The target is a 3-hydroxylacyl-ACP dehydratase from Pseudomonadota, and the sequence shown may be only one domain of it. The binder is a nanobody of 124 residues.

Target sequence: MCLLDMVELWSKSEIVCRTSSHRFPDNPLRANGALGIGNGIEYAAQAMAVHGALLADQDETPAVGYLTSVRDVHWQRTRLDDISSDLTIRAERISGNNINILYNFAVLAEGATLLTGRASVMLNTENL

Starting nanobody sequence: QVKLEESGGGLVQAGGSLRLSCAASERTFRGYFMAWFRQAPGAEREFVAVIGPYGGSTYYADSVKGRFTISRDNAKVTVYLQMNNLKREDTAVYFCAVLEPVGPGGRISAEIYWGQGTQVTVSS

Folding the sequences together gives this model.
Amino acid sequence: MCLLDMVELWSKSEIVCRTSSHRFPDNPLRANGALGIGNGIEYAAQAMAVHGALLADQDETPAVGYLTSVRDVHWQRTRLDDISSDLTIRAERISGNNINILYNFAVLAEGATLLTGRASVMLNTENL
Amino acid sequence: QVKLEESGGGLVQAGGSLRLSCAASERTFRGYFMAWFRQAPGAEREFVAVIGPYGGSTYYADSVKGRFTISRDNAKVTVYLQMNNLKREDTAVYFCAVLEPVGPGGRISAEIYWGQGTQVTVSS
């Protein structure tokens, strides 16, 4: 399931997406009727996936990425499903090459930061 | 086999309009981002526009903002690009794309399914 509603902007180093799917009762990431804050990492992962696809070169098959680490995770809330406004999902490439990419990510609502962290993504090089 | 079938390209005078269409053969593409890219002679493929799966907003390259409109019909699994006020620099092969963000859990990927391209030529 695509969790994201739209791309607000992107560049070579950054993507910003918005979504309302955190409010959907049938969101598949819900457990015990709630969407926990840790699921913001899945939202960030989907933003990174869309970012990679939009950056795709003329050879066109984007490398499949694997989330190899998530570090420095900080949160201001315990759940997402009770937030009435849309979420903003930001992912920014800090460093990387055609094998490994480091992203900062954030989940925000109404300008307030809810979740931040850093993710390492290893690209599958079999298609190189 | 997944196929994207583009149509609507052709020769048009500067200032004119064209509408490109791209039909996807798979109904599962209704849930994915759809996009247009283009490639001018001797250049790299560049992003043109993207539209989200749930009637979300669109995003455009600066060079086409205000002139091009991306839209979609999910019943037909079809994406459109309305191109108005065409300029010589819009001459390119235009490619339809479907972006599938895959894999909750540890996998991060967006699979891109490309069309064959349709030629747009803007004459002066």
């Amino acid at each position: 399931m695509c969790l994201l509603d739209m791309v607000e902007l992107w560049s070579k180093s950054e993507i910003v997406c918005r979504t309302s799917s955190h409010r959907f009762p049938d969101n598949p990431l819900r457990a015990n009727g709630a969407l926990g804050i840790g699921n913001g990492i899945e939202y960030a992962a989907q933003a990174m996936a869309v970012h990679g696809a939009l950056l795709a070169d003329q050879d066109e098959t984007p490398a499949v990425g694997y989330l190899t680490s998530v570090r420095d995770v900080h949160w201001q809330r315990t759940r997402l499903d009770d937030i009435s406004s849309d979420l903003t999902i930001r992912a920014e490439r800090i460093s990387g090459n055609n094998i490994n990419i480091l992203y900062n990510f954030a989940v925000l609502a109404e300008g307030a930061t809810l979740l931040t962290g850093r993710a390492s993504v290893m690209l599958n090089t079999e298609n190189l | 086999q997944v196929k994207l079938e583009e149509s609507g390209g052709g020769l048009v005078q500067a200032g004119g309009s064209l509408r490109l269409s791209c039909a996807a053969s798979e109904r599962t593409f209704r849930g994915y981002f759809m996009a247009w890219f283009r490639q001018a002679p001797g250049a790299e493929r560049e992003f043109v526009a993207v539209i989200g799966p749930y009637g979300g907003s669109t995003y455009y390259a600066d060079s086409v903002k205000g002139r091009f409109t991306i839209s979609r019909d999910n019943a037909k699994v079809t994406v459109y690009l309305q191109m108005n006020n065409l300029k010589r620099e819009d001459t390119a092969v235009y490619f339809c794309a479907v972006l599938e963000p895959v894999g909750p859990g540890g996998r991060i990927s967006a699979e891109i399914y490309w069309g064959q391209g349709t030629q747009v030529t803007v004459s002066s």

The site centers on a target helix running from E42 to L54. It is flanked by the N-terminal segment, M1 to W10, and by a loop that leads into the strand from V64 to L67. Residues are numbered sequentially along each chain, not by an antibody convention.

Every structure and outcome here is a computed prediction, with no binding measurements behind it. Each candidate is made from the best design so far, called the parent sequence, and compared with it.

## Candidate 1: positions 33, 99 and 106

The edits are F to A at position 33, L to Q at position 99 and G to S at position 106. In CDR1, F33 rests on target C2, L4, M6, V7 and V50. In CDR3, L99 meets target A53 and L54, while G106 forms a backbone hydrogen bond with target L67.

With these edits, the nanobody is predicted to bind less strongly, and the parent sequence stands. No reliable pose emerges. Stripping away a ring and making a hydrophobic contact polar could both be costly, but the effects cannot be separated.

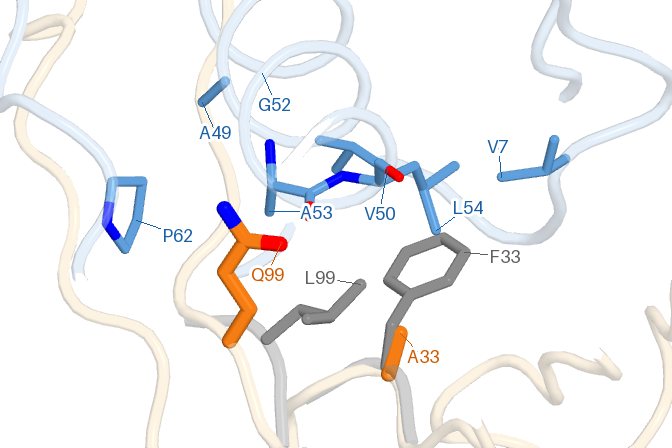
F to A at position 33 and L to Q at position 99, laid onto the parent's pose near target V7, V50, A53 and L54, with old side chains gray, new ones orange and target residues blue. Dashes in these pictures mark polar contacts in a single prediction; the text follows the consensus of the predictions, so the two can differ.

## Candidate 2: position 99

The edit is L to F at position 99, where the leucine lies against target A53 and L54.

When this edit is modeled, the complex is greatly stabilized, and the candidate becomes the parent sequence. F99 touches the same residues, although framework R45 loses contact with target Q58. The broader ring probably covers this nonpolar end of the helix more fully, shielding it from water.

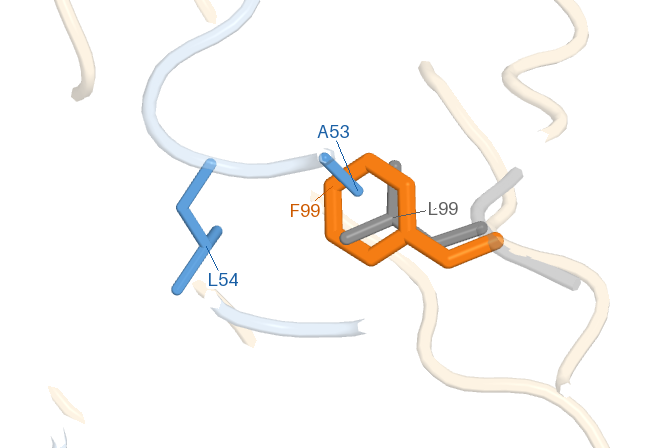
L to F at position 99, beside target A53 and L54.

## Candidate 3: position 59

The edit is Y to W at position 59 in CDR2. The tyrosine lies along target E8, L9 and W10.

The variant is predicted to bind far less strongly than the parent sequence and is set aside. It has no dependable pose to inspect. The bulkier indole may fit poorly against this strand, or the tyrosine hydroxyl may be missed.

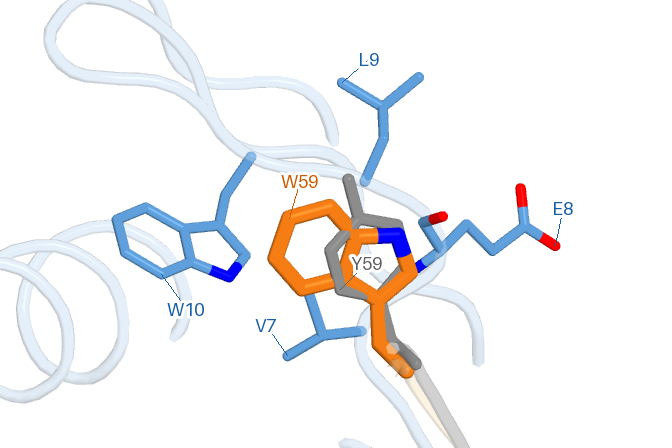
Y to W at position 59, with target V7, E8, L9 and W10.

## Candidate 4: position 103

The edit is G to F at position 103 in CDR3, where the glycine only grazes target E42.

This is likely an improvement, and it is carried forward. F103 settles against target E42, A45 and L67. The ring appears to fill vacant space between helix and strand, where even a glutamate offers nonpolar carbons to lean on.

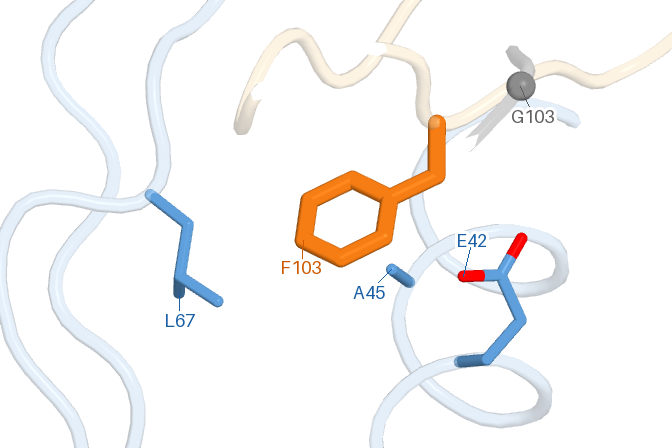
G to F at position 103, among target E42, A45 and L67.

## Candidate 5: position 106

The edit is G to R at position 106, whose backbone is hydrogen-bonded to target L67.

Predicted affinity shows no real departure from the parent sequence, which is retained. R106 makes the same bond and finds no new partner. Because the interaction uses main-chain atoms, it can plausibly survive the addition of a long side chain.

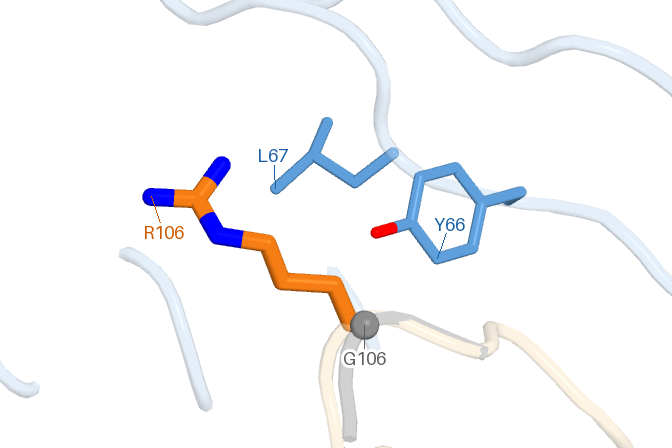
G to R at position 106, near target Y66 and L67.

## Candidate 6: positions 31, 57 and 111

The edits are G to A at position 31, S to T at position 57 and E to A at position 111. G31 in CDR1 brushes target C2, S57 in CDR2 rests on target M6, and E111 in CDR3 lightly touches target P62.

Together they push predicted binding sharply downward, and none is kept. The new residues retain those partners, with A111 sitting more firmly on P62. Elsewhere, however, binder F33 leaves target V7, binder P53 leaves target D5, and binder Y54 loses its hydrogen bond to the backbone of target C2. This suggests that CDR1 and CDR2 shift on the N-terminal segment, though the responsible edit is unknown.

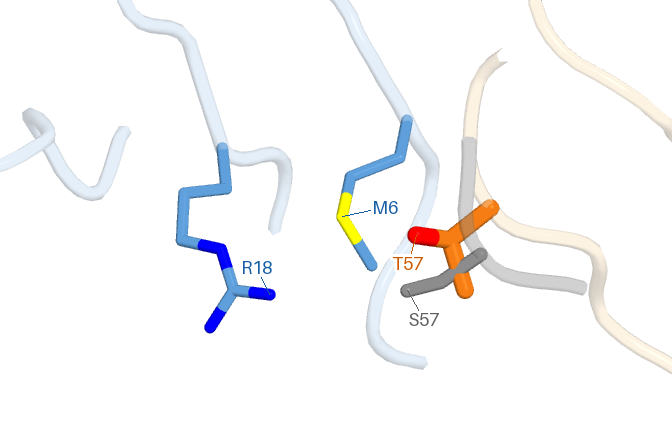
S to T at position 57, with target M6 and R18.

## Candidate 7: positions 58, 109 and 112

The edits are T to A at position 58, S to A at position 109 and I to V at position 112. T58 in CDR2 has no lasting target contact. In CDR3, S109 skims target A49 and V64, and I112 lies on target A53 and P62.

So edited, the nanobody is expected to bind more strongly, and it becomes the parent sequence. A58 remains out of contact, A109 only brushes A49, and V112 keeps the isoleucine's partners. Binder V50 gains contact with target L54, while binder P53 loses target D5. These small changes do not clearly explain the gain or assign it to one edit.

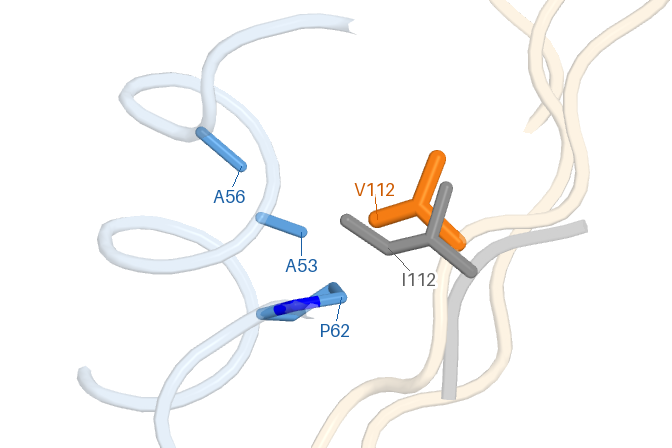
I to V at position 112, near target A53, A56 and P62.

## Candidate 8: position 57

The edit is S to D at position 57, where the serine sits against target M6.

In the model, the stability of the complex is essentially unaffected, so serine stays. D57 still contacts M6, perhaps with its charge exposed to water. This tolerance shows that serine is not essential, but it does not establish whether the branched threonine of candidate 6 is harmless.

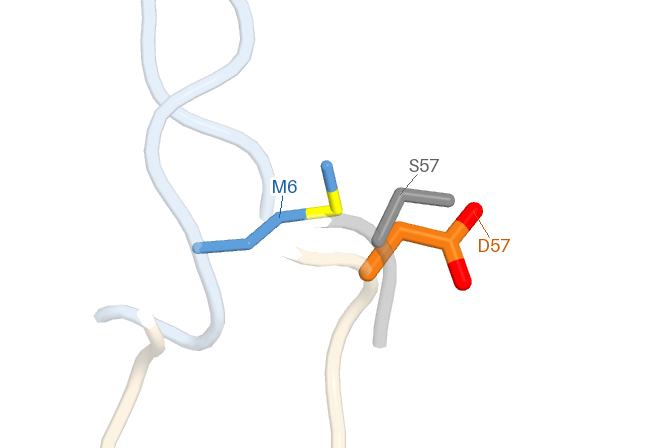
S to D at position 57, beside target M6.

## Candidate 9: positions 31, 52 and 108

The edits are G to A at position 31, G to Q at position 52 and I to R at position 108. G31 grazes target C2, and G52 in CDR2 grazes target D5 and M6. I108 in CDR3 nestles among target A45, M48, A49 and V121, and its backbone bonds to target G65.

Computed binding is far weaker than for the parent sequence, and the candidate is discarded. No trustworthy pose is found. Burying arginine in a hydrophobic pocket is a plausible cause, but glutamine may crowd position 52, and A31 also appears in the poorly performing candidate 6.

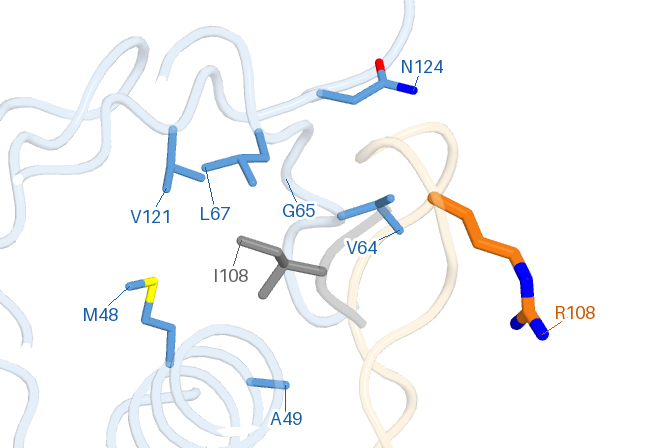
I to R at position 108, laid onto the parent's pose near target M48, A49, G65 and V121.

## Candidate 10: positions 52, 106 and 107

The edits are G to F at position 52, G to N at position 106 and R to Q at position 107. G52 lies just within reach of target D5 and M6, G106 bonds to the backbone of target L67, and R107 in CDR3 lies across target V64 and Y66.

The combination is likely a major setback and is not kept. The model cannot place this variant with confidence. Since position 106 accepts arginine, crowding at position 52 is a reasonable suspicion, though an unproven one.

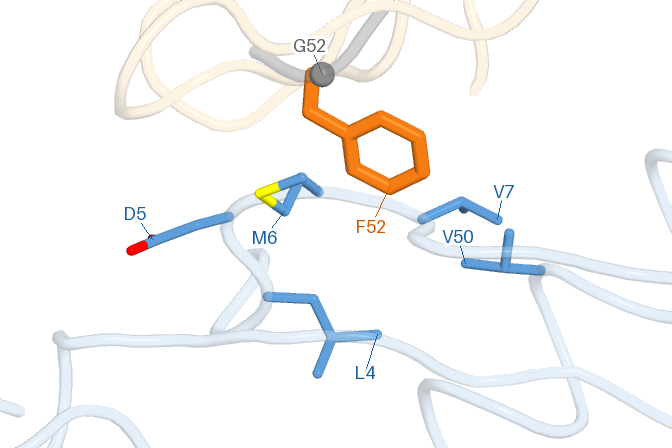
G to F at position 52, with target L4, D5, M6, V7 and V50.

## Candidate 11: position 53

The edit is P to V at position 53 in CDR2, where the proline rests on target C2.

Predicted affinity declines, so the parent sequence is unchanged. V53 makes only glancing contact with target L4 and D5, and neighboring binder Y54 loses its hydrogen bond to C2. Proline restricts backbone rotation and may hold the loop in the shape that bond requires.

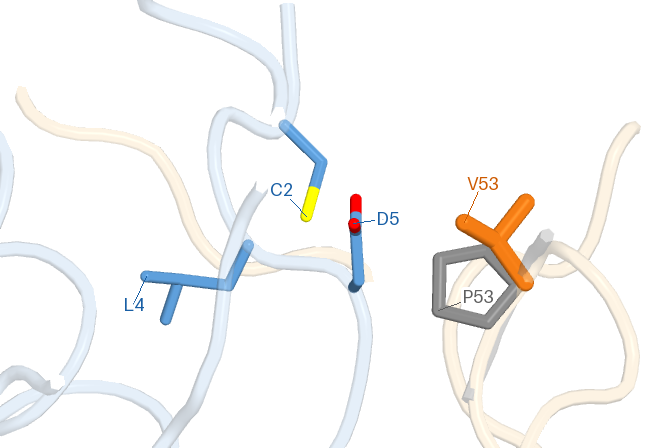
P to V at position 53, near target C2, L4 and D5.

## Candidate 12: position 112

The edit is V to I at position 112, restoring the starting residue. The valine touches target A53 and P62.

This moves predicted binding neither up nor down, and valine remains. I112 contacts A53 but not P62. Either branched side chain seems adequate, so the gain in candidate 7 probably owes more to its other edits.

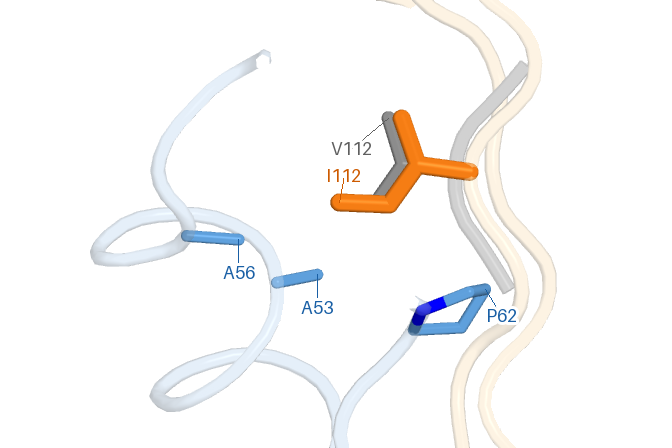
V to I at position 112, with target A53, A56 and P62.

## Candidate 13: position 53

The edit is P to Q at position 53, again replacing the proline that meets target C2.

With glutamine here, the nanobody is predicted to bind less strongly, and proline is retained. Q53 hydrogen-bonds to the backbone of target L4, and its own backbone bonds to that of target D5. Yet the bond from binder Y54 to C2 disappears, just as with valine. New hydrogen bonds apparently do not repay the loss of the arrangement that proline supports.

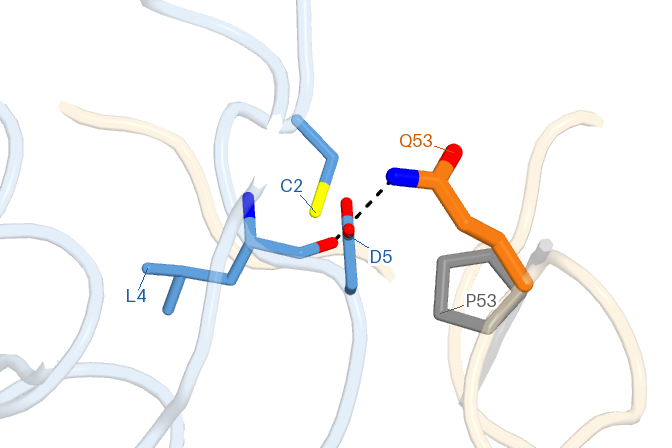
P to Q at position 53, near target C2, L4 and D5.

## Candidate 14: position 107

The edit is R to Q at position 107, now made alone. The arginine stretches over target V64 and Y66.

The modeled complex is about as stable as before, so the parent sequence stands. Q107 keeps both contacts, although binder V50 loses target L54. The aliphatic stem probably matters more than the charge, and this edit alone is unlikely to explain candidate 10.

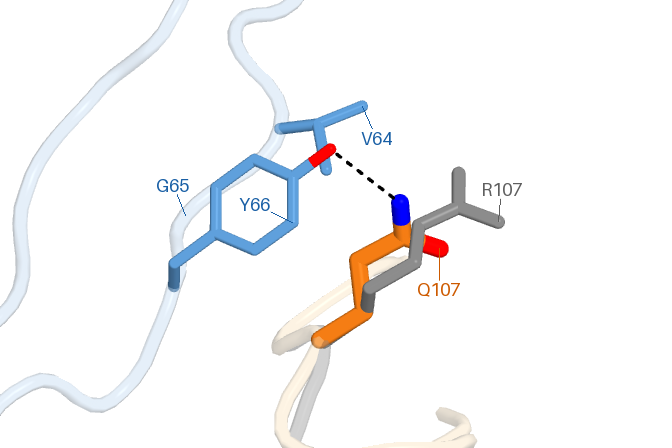
R to Q at position 107, beside target V64, G65 and Y66.

## Candidate 15: position 109

The edit is A to F at position 109, where the alanine just reaches target A49.

The variant is predicted to bind about as strongly as the parent sequence and is not adopted. F109 reaches target M48, G52, A63, V64, I101, Y103 and L123, and binder I108 gains packing against target G65. These added contacts leave the flat outcome unexplained, although the cost of accommodating the ring may offset them.

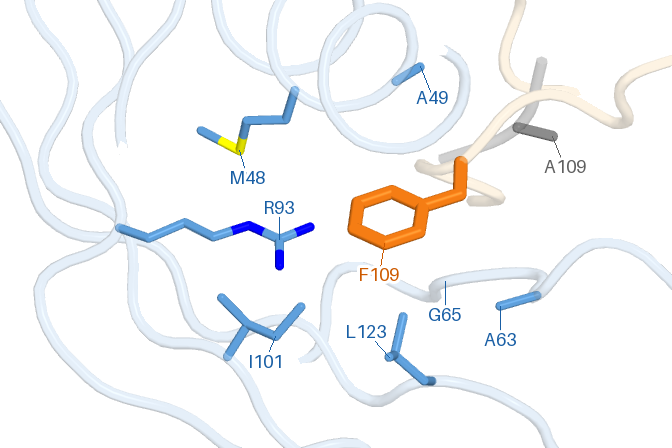
A to F at position 109, among target M48, A49, A63, I101 and L123.

## What the target wants

The best design is candidate 7, predicted to bind far better than the start, with a confidently modeled interface. It carries L to F at position 99, G to F at position 103, T to A at position 58, S to A at position 109 and I to V at position 112.

Final nanobody sequence: QVKLEESGGGLVQAGGSLRLSCAASERTFRGYFMAWFRQAPGAEREFVAVIGPYGGSAYYADSVKGRFTISRDNAKVTVYLQMNNLKREDTAVYFCAVFEPVFPGGRIAAEVYWGQGTQVTVSS

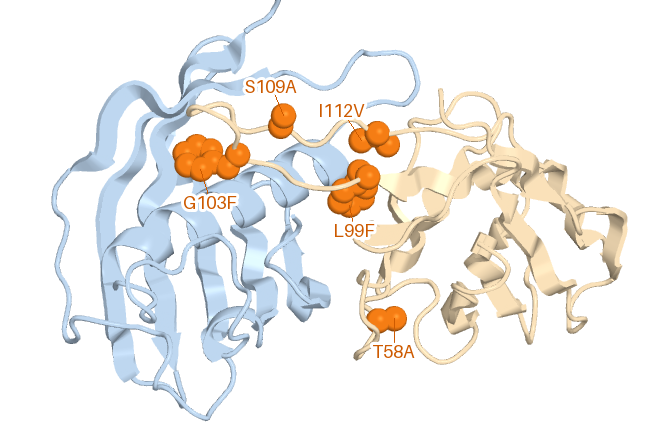
The whole final complex, with the target pale blue, the binder pale orange and side chains that differ from the start shown as orange spheres.

The predictions favor hydrophobic cover along the target helix. The clearest gains come from binder F99 over target A53 and L54, and binder F103 against target E42, A45 and L67. Binder I108 occupies the nonpolar pocket by target M48 and V121, while framework F37 and F47 also cover target L54. The backbones of binder positions 106 and 108 bond to the target strand.

On the target's N-terminal segment, the models favor keeping binder Y59, and P53 with the neighboring Y54 hydrogen bond. Binder F33 also packs broadly there, though neither it nor I108 is tested alone. Binder positions 57, 106, 107, 109 and 112 each tolerate an alternative without gain.

The predictions argue against tryptophan at binder position 59 and against replacing P53. Less certainly, because the evidence comes from combined edits, they discourage shrinking F33, enlarging G31 or G52, and putting polar or charged side chains at positions 99 and 108.